# Seminar: a nanobody against the lipoprotein carrier LolA

## The starting design and how it sits

Our target is LolA, the outer membrane lipoprotein carrier protein, here from Flavobacteriales. LolA ferries lipoproteins across the periplasm towards the outer membrane. The binder is a nanobody of 115 residues, and both chains are numbered sequentially from their first residue.

Target sequence: MKKSLFTFLVFLSGIIAYAQDAKDLLDKVKSKYQKASTYYIKFDLENGGKKFQGEVFSLKEKFNLNVMDINQLYDGKKLYTISNDDKEVTISNSRNTDDLLTPTKILNSYTNDYTYKLDKKQTIAGQPIQYVRFTPKNNQSSIQYALLGINTNNNQIYQYKEVSKNNQTTSITVKEYLENLIIHKSYFNFDSNKYKSKGYIVTQL

Starting nanobody: EVQLVESGGGLVQAGESLRLSCAASGSFFRSSIVGWYRQPPGKQREGVAAIDSDGSKSYAESVKGRFAISKANAKNTVYLQMNSLRPEDTAVYYCKVFRGFFIYWGQGTQVTVSS

This is the structural model for those sequences.
């Protein structure tokens, strides 16, 4: 009993320390992005072997995202998904911005739908990257696990990687991060006249 | 990657009902926005019904009161119950899923309503 309890306590201490360290790191990352009133991210998206570049501008809870043929705008109240290939705008009343592959979605999701722990460390371009592994609580998930790579020098998200149970991958790698930009508020507003004049179909969800 | 499989189409008489299913992969399906679209013969594809991630629903005017969309998150499946079918409801019906900025289309299922 005491010998088994001692061995068990050493194992538990290691697990608890990794879980607490992951929580502490994620809290630092969350704090960093919550404190920035404005930021800009340029990123590479890789999905199923196809590569794209994208960018997002953020002002508090608002954002303007461009990747592939998609422009998404969140004005703090409604989410506008503009598909240029489909010539369609979809409007949703998004109380839940977790529909997006964004830092905010990733951070919010880990607290509710995933267990998490520290994963590997890696040096990338001279920067110390600590990964956090997320595992879905729901066993019906198509997601096997996700990895969030964090630069521990500045608490910036470096990479998000998602691995499905069929081993398909989606990754977002940050290429450029800028804070404290001067961004005109209208940049986050949907211009309905622009898209109606182009013949886009507008669907309210 | 999300894969969508529609089922439940077929040939029915006017006034009858059909239930379409769209099965999707992924637990993120709960947070997805799902829509049903249709393409009538010789016409452009048009929106039919949609369900938002918070469960809010919308319908085209032509189907209000006859069609009902629902979502079974535990099964990763969205349904379209189509009641009081009319010949003008004849179309290929498609399921469309928004996962963040990703958009996925199903392959379609034929619905034919005879008079």
């Amino acid at each position: 009993m005491k010998k088994s309890l001692f061995t068990f306590l050493v194992f538990l201490s290691g697990i608890i320390a990794y879980a607490q360290d992951a929580k502490d790191l994620l809290d630092k990352v969350k704090s960093k992005y919550q404190k920035a009133s404005t930021y800009y991210i340029k990123f590479d998206l890789e999905n199923g072997g196809k590569k794209f570049q994208g960018e997002v501008f953020s002002l508090k809870e608002k954002f303007n995202l461009n990747v592939m043929d998609i422009n998404q705008l969140y004005d703090g109240k409604k989410l506008y998904t503009i598909s240029n290939d489909d010539k369609e705008v979809t409007i949703s009343n998004s109380r839940n911005t977790d529909d997006l592959l964004t830092p905010t979605k990733i951070l919010n999701s880990y607290t509710n739908d995933y267990t998490y722990k520290l994963d590997k460390k890696q040096t990338i371009a001279g920067q110390p990257i600590q990964y956090v592994r997320f595992t879905p609580k729901n066993n019906q998930s198509s997601i096997q696990y996700a990895l969030l790579g964090i630069n521990t020098n500045n608490n910036q998200i470096y990479q998000y990687k998602e691995v499905s149970k069929n081993n398909q991958t989606t990754s977002i790698t940050v290429k450029e991060y800028l804070e404290n930009l001067i961004i005109h508020k209208s940049y986050f507003n949907f211009d309905s006249n622009k898209y109606k004049s182009k013949g886009y179909i507008v669907t309210q969800l | 990657e999300v894969q969508l499989v529609e089922s439940g189409g077929g040939l029915v008489q006017a006034g009858e009902s059909l239930r379409l299913s769209c099965a999707a992969s992924g637990s993120f399906f709960r947070s997805s926005i799902v829509g049903w679209y249709r393409q009538p013969p010789g016409k452009q594809r048009e929106g039919v019904a949609a369900i938002d991630s918070d469960g809010s629903k919308s319908y085209a005017e032509s189907v209000k009161g006859r069609f009902a969309i629902s979502k079974a998150n535990a099964k990763n499946t969205v349904y379209l119950q189509m009641n009081s079918l009319r010949p003008e409801d004849t179309a290929v019906y498609y399921c469309k899923v928004f996962r963040g900025f990703f958009i996925y289309w199903g392959q379609g299922t034929q619905v034919t309503v005879s008079s």

Every structure and every outcome in this talk is computed by a model; nothing has been measured at the bench.

In the modelled complex, the nanobody lies mainly against strands of the target, and CDR3 does most of the work. Two binder residues carry positive charge to the target's acids: Lys96 forms a salt bridge with Glu88, and Arg99 forms one with Glu162. Between and beyond them is a greasier stretch. Binder Phe101 packs against target Leu45, Leu65, Val67, Met68 and Leu101, while Phe102 covers Leu45, Asn47, Met68 and Thr170. Phe98 rests on two threonines, Thr81 and Thr90.

The rest is lighter. The backbones of Glu1, Gly26 and Gly100 hydrogen-bond to target Gln168, Ser142 and Gln72, and Ala50 in CDR2 packs against Leu205. This design is our first parent sequence. A substitution that comes out ahead is carried forward; otherwise the parent stays as it is.

## Trial 1: tyrosine in place of Phe98

Phe98 sits in CDR3, with its ring against target Thr81 and Thr90. Tyrosine keeps the ring and adds a hydroxyl. In the prediction it scores level with the parent sequence, which stays. The model does not settle on a placement for the new side chain, so there are no contacts from which to explain the tie.

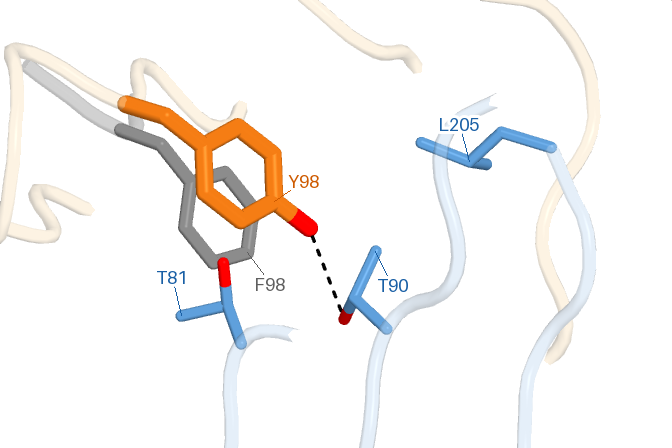
Tyrosine in place of Phe98, with the old side chain in gray, the new one in orange, and target residues Thr81, Thr90 and Leu205 in blue. Dashes in these pictures mark polar contacts in a single prediction; only those that persist from model to model count as bonds in the text.

## Trial 2: proline in place of Phe98

The same phenylalanine, on the same two threonines, now gives way to proline, which has no aromatic ring and a stiffer backbone. The modelled interface deteriorates, and the parent sequence is kept. Again the new residue has no dependable placement. Proline's rigidity may suit this loop poorly, though that is only an inference.

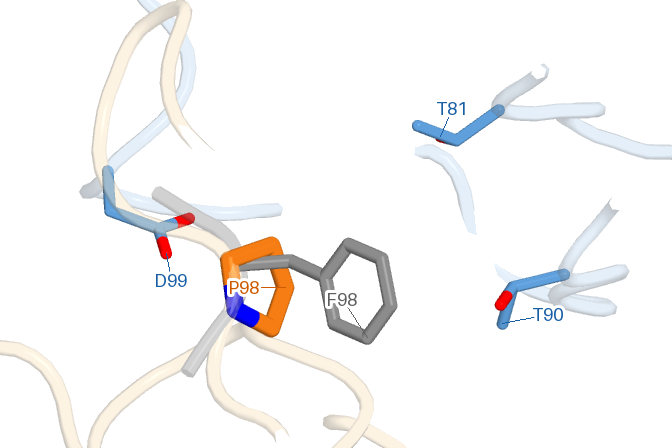
Proline in place of Phe98, shown with target Thr81, Thr90 and Asp99.

## Trial 3: glutamate in place of Lys96

Lys96, at the start of CDR3, holds a salt bridge with target Glu88. Glutamate reverses its charge. The variant scores below the parent sequence, which remains in place. No reliable pose emerges for Glu96, but the likely reason is simple: a negative side chain facing an acidic residue should be repelled where lysine was attracted.

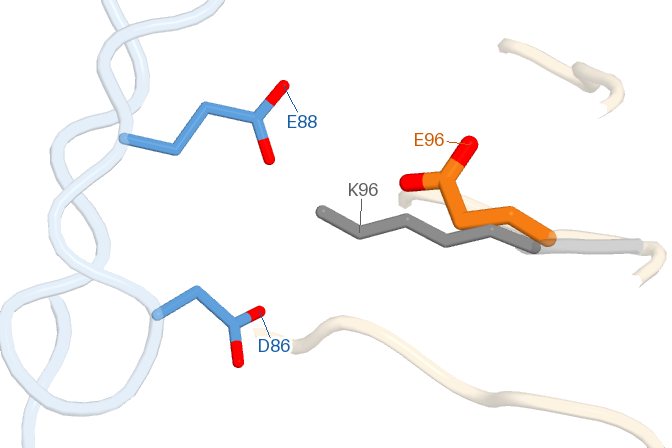
Glutamate in place of Lys96, laid onto the earlier design's pose, with target Asp86 and Glu88.

## Trial 4: alanine in place of Asp52

Asp52 belongs to CDR2 and makes only glancing contact with target Ser92 and Asn93. Alanine removes its charge and most of its side chain. This one comes out ahead in the prediction, so Ala52 enters the parent sequence. Ala52 itself has no lasting contact with the target, while Gln44 of the binder now packs against Ile201. Perhaps a charge without a partner was no asset here, but the contacts do not settle it.

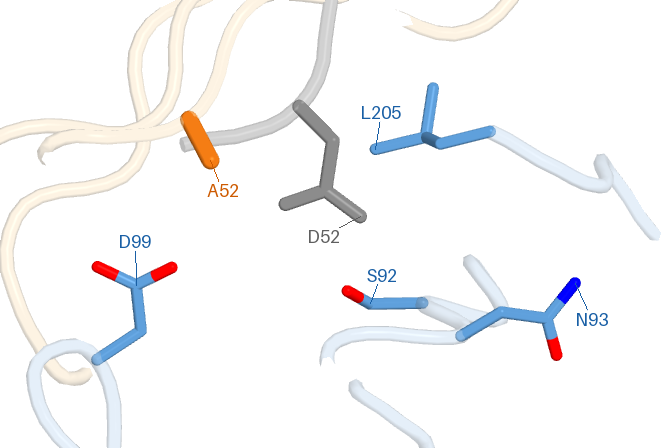
Alanine in place of Asp52, with target Ser92, Asn93, Asp99 and Leu205.

## Trial 5: tyrosine in place of Arg99

Arg99 forms the salt bridge with target Glu162. Tyrosine is large too, but carries no positive charge. The modelled interface is worse than the parent's, and Arg99 stays. Tyr99 finds no stable contact, and neighbouring Phe102 loses its packing on Thr170. Losing the charge pair with Glu162 is the likeliest cause.

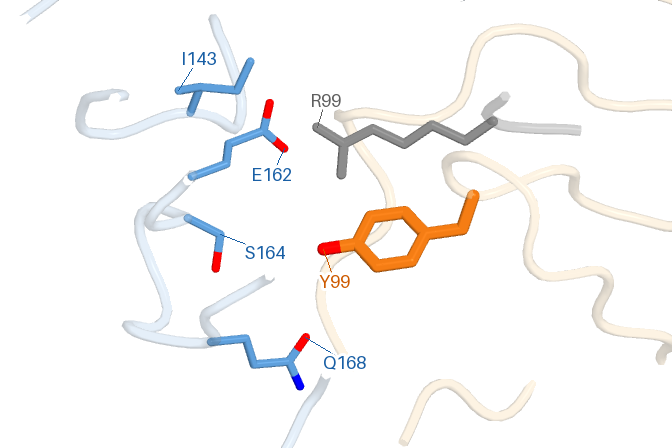
Tyrosine in place of Arg99, with target Ile143, Glu162, Ser164 and Gln168.

## Trial 6: phenylalanine in place of Ile103

Ile103, late in CDR3, packs against target Ile70. Phenylalanine is also nonpolar, but bulkier and flat. The prediction falls far below the parent sequence, so the isoleucine is retained. The model gives Phe103 no trustworthy position. A plausible reading is that size matters here, and the larger ring does not fit where isoleucine did.

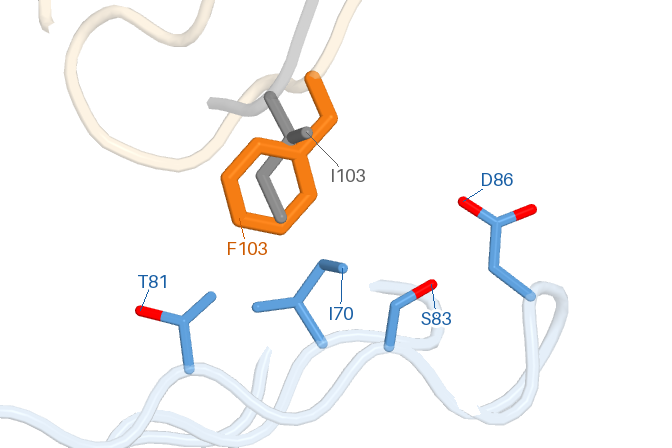
Phenylalanine in place of Ile103, with target Ile70, Thr81, Ser83 and Asp86.

## Trial 7: alanine in place of Ser58, with valine in place of Phe101

Two substitutions arrive together. In CDR2, the side chain of Ser58 hydrogen-bonds to the backbone of target Leu205. In CDR3, Phe101 spreads over Leu45, Leu65, Val67, Met68 and Leu101.

The pair scores above the parent sequence, and both changes are carried forward. Ala58 just grazes Leu205, while Val101 covers a smaller patch of Val67, Met68 and Ile70. Elsewhere, Ser27 gains a hydrogen bond to Ser164 and packing on Asn166, and Phe98 leaves Thr81. Valine keeps the greasy match with fewer contacts, but since the changes came as a pair, neither can claim the gain.

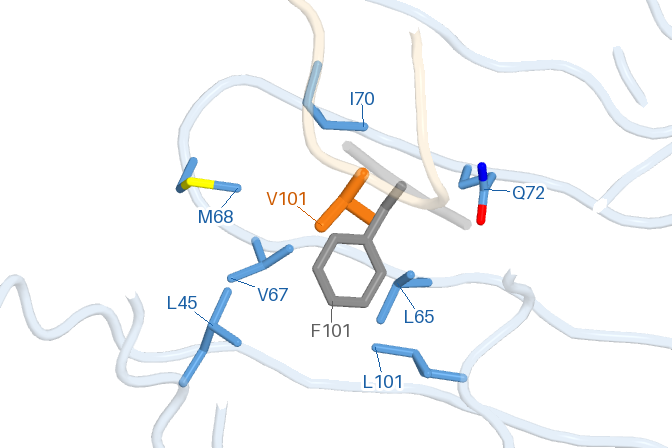
Valine in place of Phe101, with target Leu45, Leu65, Val67, Met68, Ile70, Gln72 and Leu101.

## Trial 8: arginine in place of Ser53

Ser53, in CDR2, hydrogen-bonds to target Asp98. Arginine offers the same aspartate a full positive charge. The outcome is a draw, and the parent sequence keeps its serine. Arg53 does form a salt bridge with Asp98, yet binder Arg45 loses its own with Glu88, and Tyr37 shifts from Thr203 to Glu88. One charge pair may simply have been traded for another.

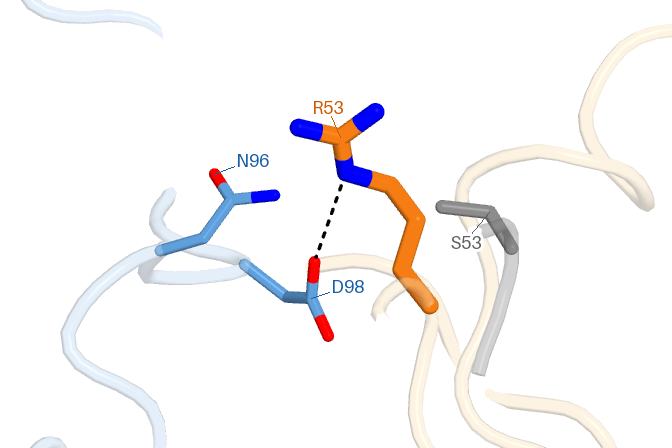
Arginine in place of Ser53, with target Asn96 and Asp98.

## Trial 9: glutamine in place of Phe98

We return to position 98, where the phenylalanine now packs against target Thr90 and Leu205. Glutamine is polar and flexible, with no ring. The modelled interface improves, and Gln98 joins the parent sequence. It hydrogen-bonds to Thr81, a sensible match between polar groups. Polarity alone is not the whole story, since tyrosine brought no gain in the earlier background. Other contacts shift as well: Tyr37 picks up a hydrogen bond to Glu88, while Arg45 gives up its salt bridge there.

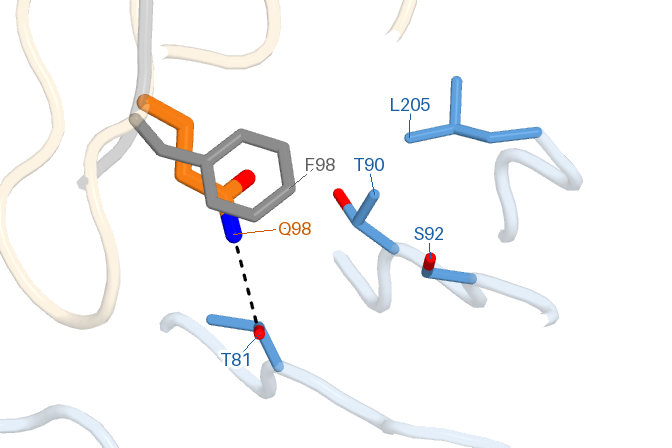
Glutamine in place of Phe98, with target Thr81, Thr90, Ser92 and Leu205.

## Trial 10: histidine in place of Lys96

In the current parent, Lys96 has both its salt bridge with target Glu88 and a hydrogen bond to Thr90. Histidine is shorter and mostly uncharged at neutral pH. The variant lands far behind the parent sequence, and lysine stays. His96 has no confident placement. As with glutamate, the probable loss is a dependable positive charge opposite Glu88.

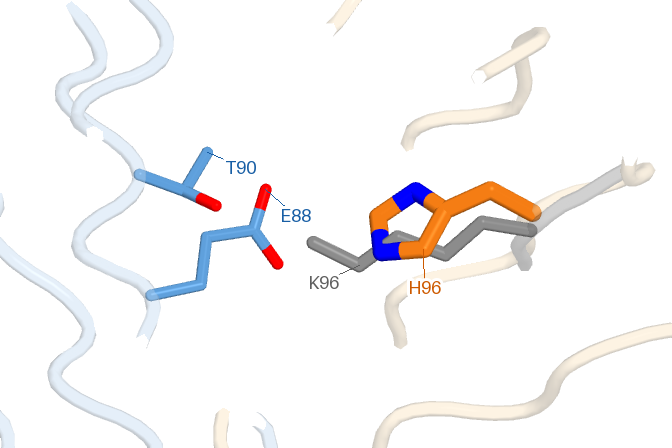
Histidine in place of Lys96, laid onto the earlier design's pose, with target Glu88 and Thr90.

## Trial 11: tryptophan in place of Tyr104

Tyr104, near the end of CDR3, only brushes target Asn47. Tryptophan swaps one aromatic ring for a larger one. The prediction barely distinguishes the two, so the parent sequence stands. Trp104 keeps no steady contact with the target, and with so little touching before or after, a tie is unsurprising.

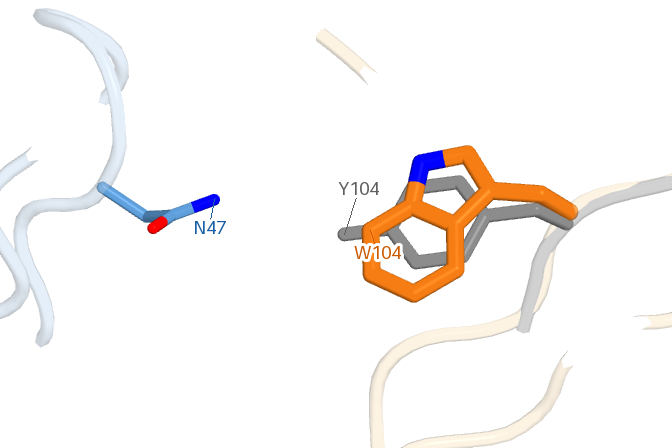
Tryptophan in place of Tyr104, with target Asn47.

## Trial 12: tyrosine in place of Phe102

Phe102 packs against target Leu45, Asn47 and Met68. Tyrosine adds one hydroxyl to that ring. The result falls behind the parent sequence, and Phe102 is kept. Tyr102 still packs on Asn47 and Met68 but no longer on Leu45, and Phe28 loses Ser142. A polar hydroxyl is probably unwelcome beside such greasy neighbours.

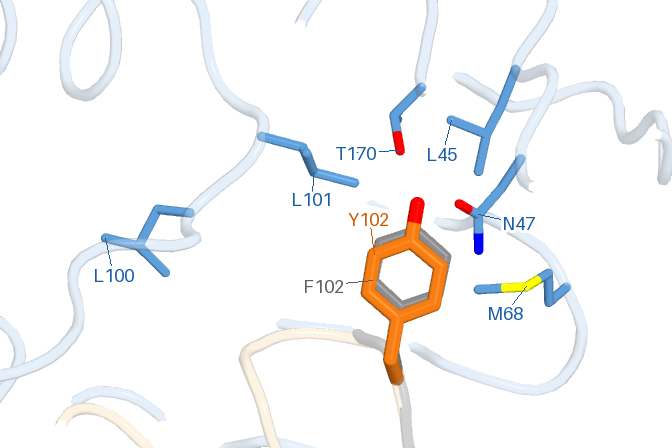
Tyrosine in place of Phe102, with target Leu45, Asn47, Met68, Leu100, Leu101 and Thr170.

## Trial 13: histidine in place of both Val101 and Phe102

Here two neighbours change at once. Val101 packs on target Val67, Met68, Ile70, Gln72 and Leu101; Phe102 covers Leu45, Asn47 and Met68. The modelled interface deteriorates sharply, and the parent sequence keeps both residues. Neither histidine is placed with confidence. Two polar rings probably suit this mostly nonpolar surface badly, though the trial cannot divide the blame between them.

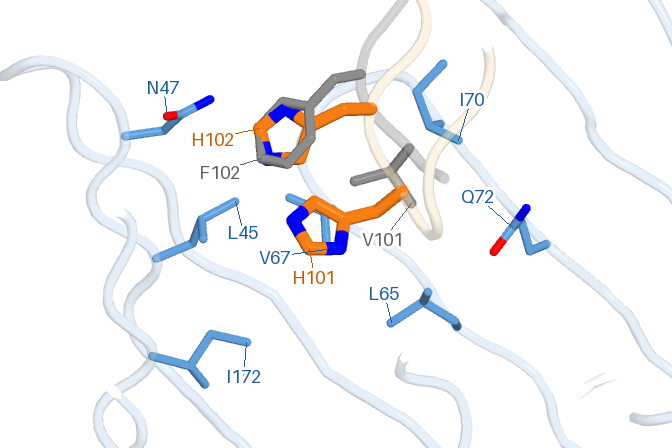
Histidine in place of Val101 and Phe102, with target Leu45, Asn47, Leu65, Val67, Ile70, Gln72 and Ile172.

## Trial 14: leucine in place of Tyr104

Tyr104 still does no more than skim target Asn47. Leucine removes the aromatic ring altogether. It scores below the parent sequence, so tyrosine remains. Leu104 has no steady contact, but neither did tryptophan, which tied. Lost touch with Asn47 therefore cannot explain the drop; an aromatic ring may matter here in some way the contacts do not show.

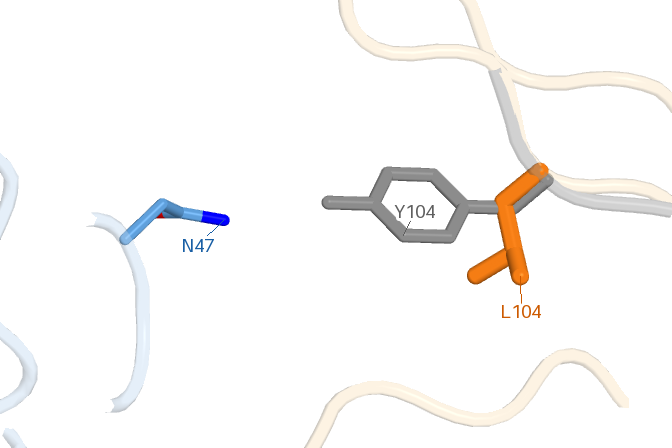
Leucine in place of Tyr104, with target Asn47.

## Trial 15: leucine in place of Phe102

Phe102, on Leu45, Asn47 and Met68, is now replaced by a smaller side chain that is still nonpolar. Parent and variant finish level, and the parent sequence is unchanged. Leu102 packs only on Asn47, but new hydrogen bonds appear from Tyr37 to Thr203 and from Tyr104 to Asn47. These may offset the lost packing.

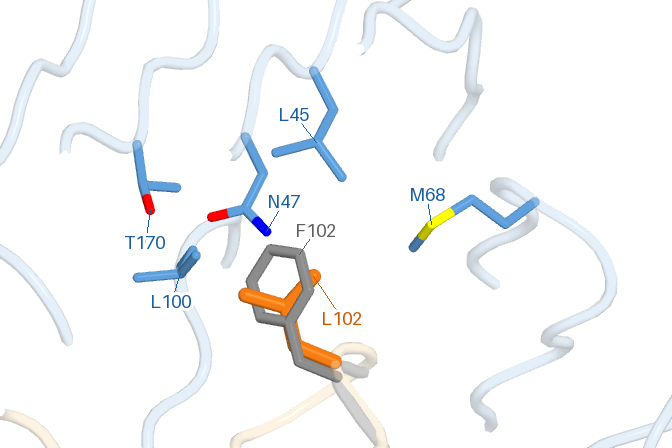
Leucine in place of Phe102, with target Leu45, Asn47, Met68, Leu100 and Thr170.

## Trial 16: arginine in place of Gly100

Gly100, in the middle of CDR3, has no side chain and lightly touches target Gln72 and Thr81. Arginine adds length and positive charge. The substitution comes out ahead, and Arg100 is carried forward. It forms salt bridges with Asp98 and Glu162, hydrogen-bonds to the backbone of Asp98, and packs on Asp99 and Leu101. Positive charge meeting an acidic patch is the natural explanation.

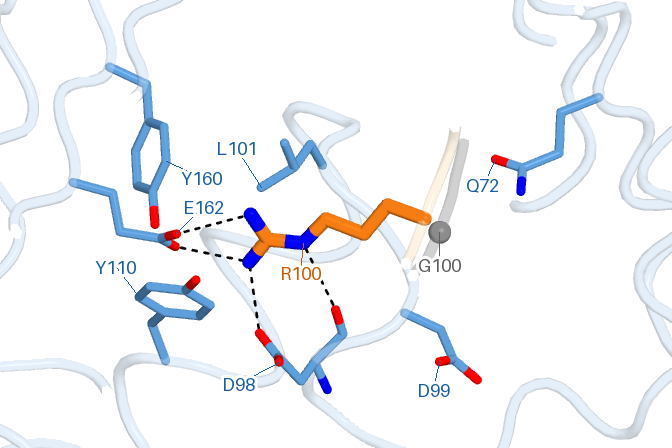
Arginine in place of Gly100, with target Gln72, Asp98, Asp99, Leu101, Tyr110, Tyr160 and Glu162.

## Trial 17: asparagine in place of Ser32

Ser32, in CDR1, has no steady contact with the target. Asparagine is somewhat larger and also polar. The prediction places it behind the parent sequence, which keeps its serine. Asn32 touches nothing steadily either. Around it, Ser27 loses its hydrogen bond to Asn166 and Phe28 its packing on Ser142 and Ile143, while Arg45 gains a salt bridge with Asp86. With contacts both lost and won, the cause stays open.

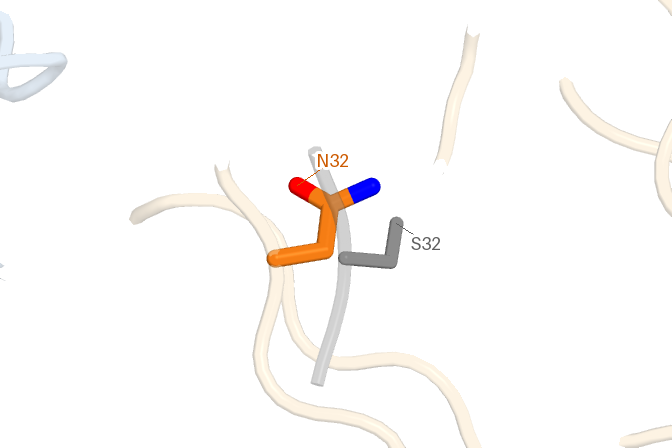
Asparagine in place of Ser32, where no target residue is close enough to be drawn.

## The design that stands at the end

The overall best is the parent sequence as it stood after arginine replaced Gly100. It carries Ala52, Ala58, Gln98, Arg100 and Val101, and its modelled interface scores far above the starting design's.

Final nanobody: EVQLVESGGGLVQAGESLRLSCAASGSFFRSSIVGWYRQPPGKQREGVAAIASDGSKAYAESVKGRFAISKANAKNTVYLQMNSLRPEDTAVYYCKVQRRVFIYWGQGTQVTVSS

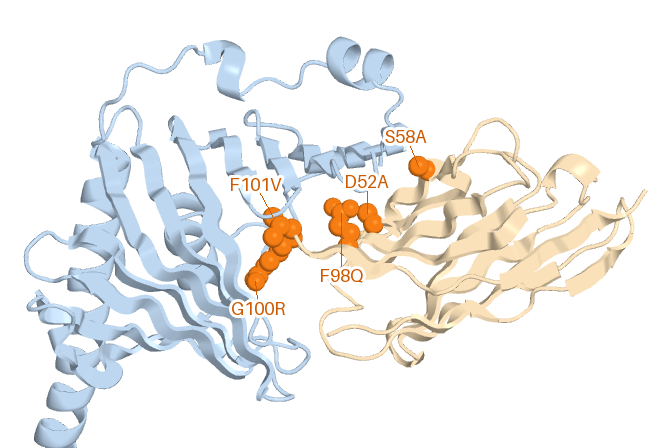
The whole final complex, with the target in pale blue, the binder in pale orange, and the side chains that differ from the start as orange spheres.

## What this target wants from a binder

The predictions favor a CDR3 that matches two kinds of surface. Towards the target's acids, they favor positive charge: lysine at 96 facing Glu88, where glutamate and histidine both fall behind, and arginine at 99 and 100 reaching Glu162 and Asp98. More charge is not always better, since arginine at 53 pairs with Asp98 and gains nothing.

Towards Leu45, Val67, Met68 and Ile70, they favor nonpolar side chains of the right size. Position 102 accepts phenylalanine or leucine but loses with tyrosine. Position 103 prefers isoleucine to the bulkier phenylalanine. Valine at 101 belongs to a winning pair, so its own share remains unknown, as does that of alanine at 58.

Beside Thr81 and Thr90, glutamine at 98 is favored, tyrosine is neutral, and proline is best avoided. At the edges, alanine beats aspartate at 52, an aromatic residue seems preferable at 104, and serine is the better choice at 32, for reasons the contacts leave unclear. Whether the final nanobody truly binds LolA is a question for experiment.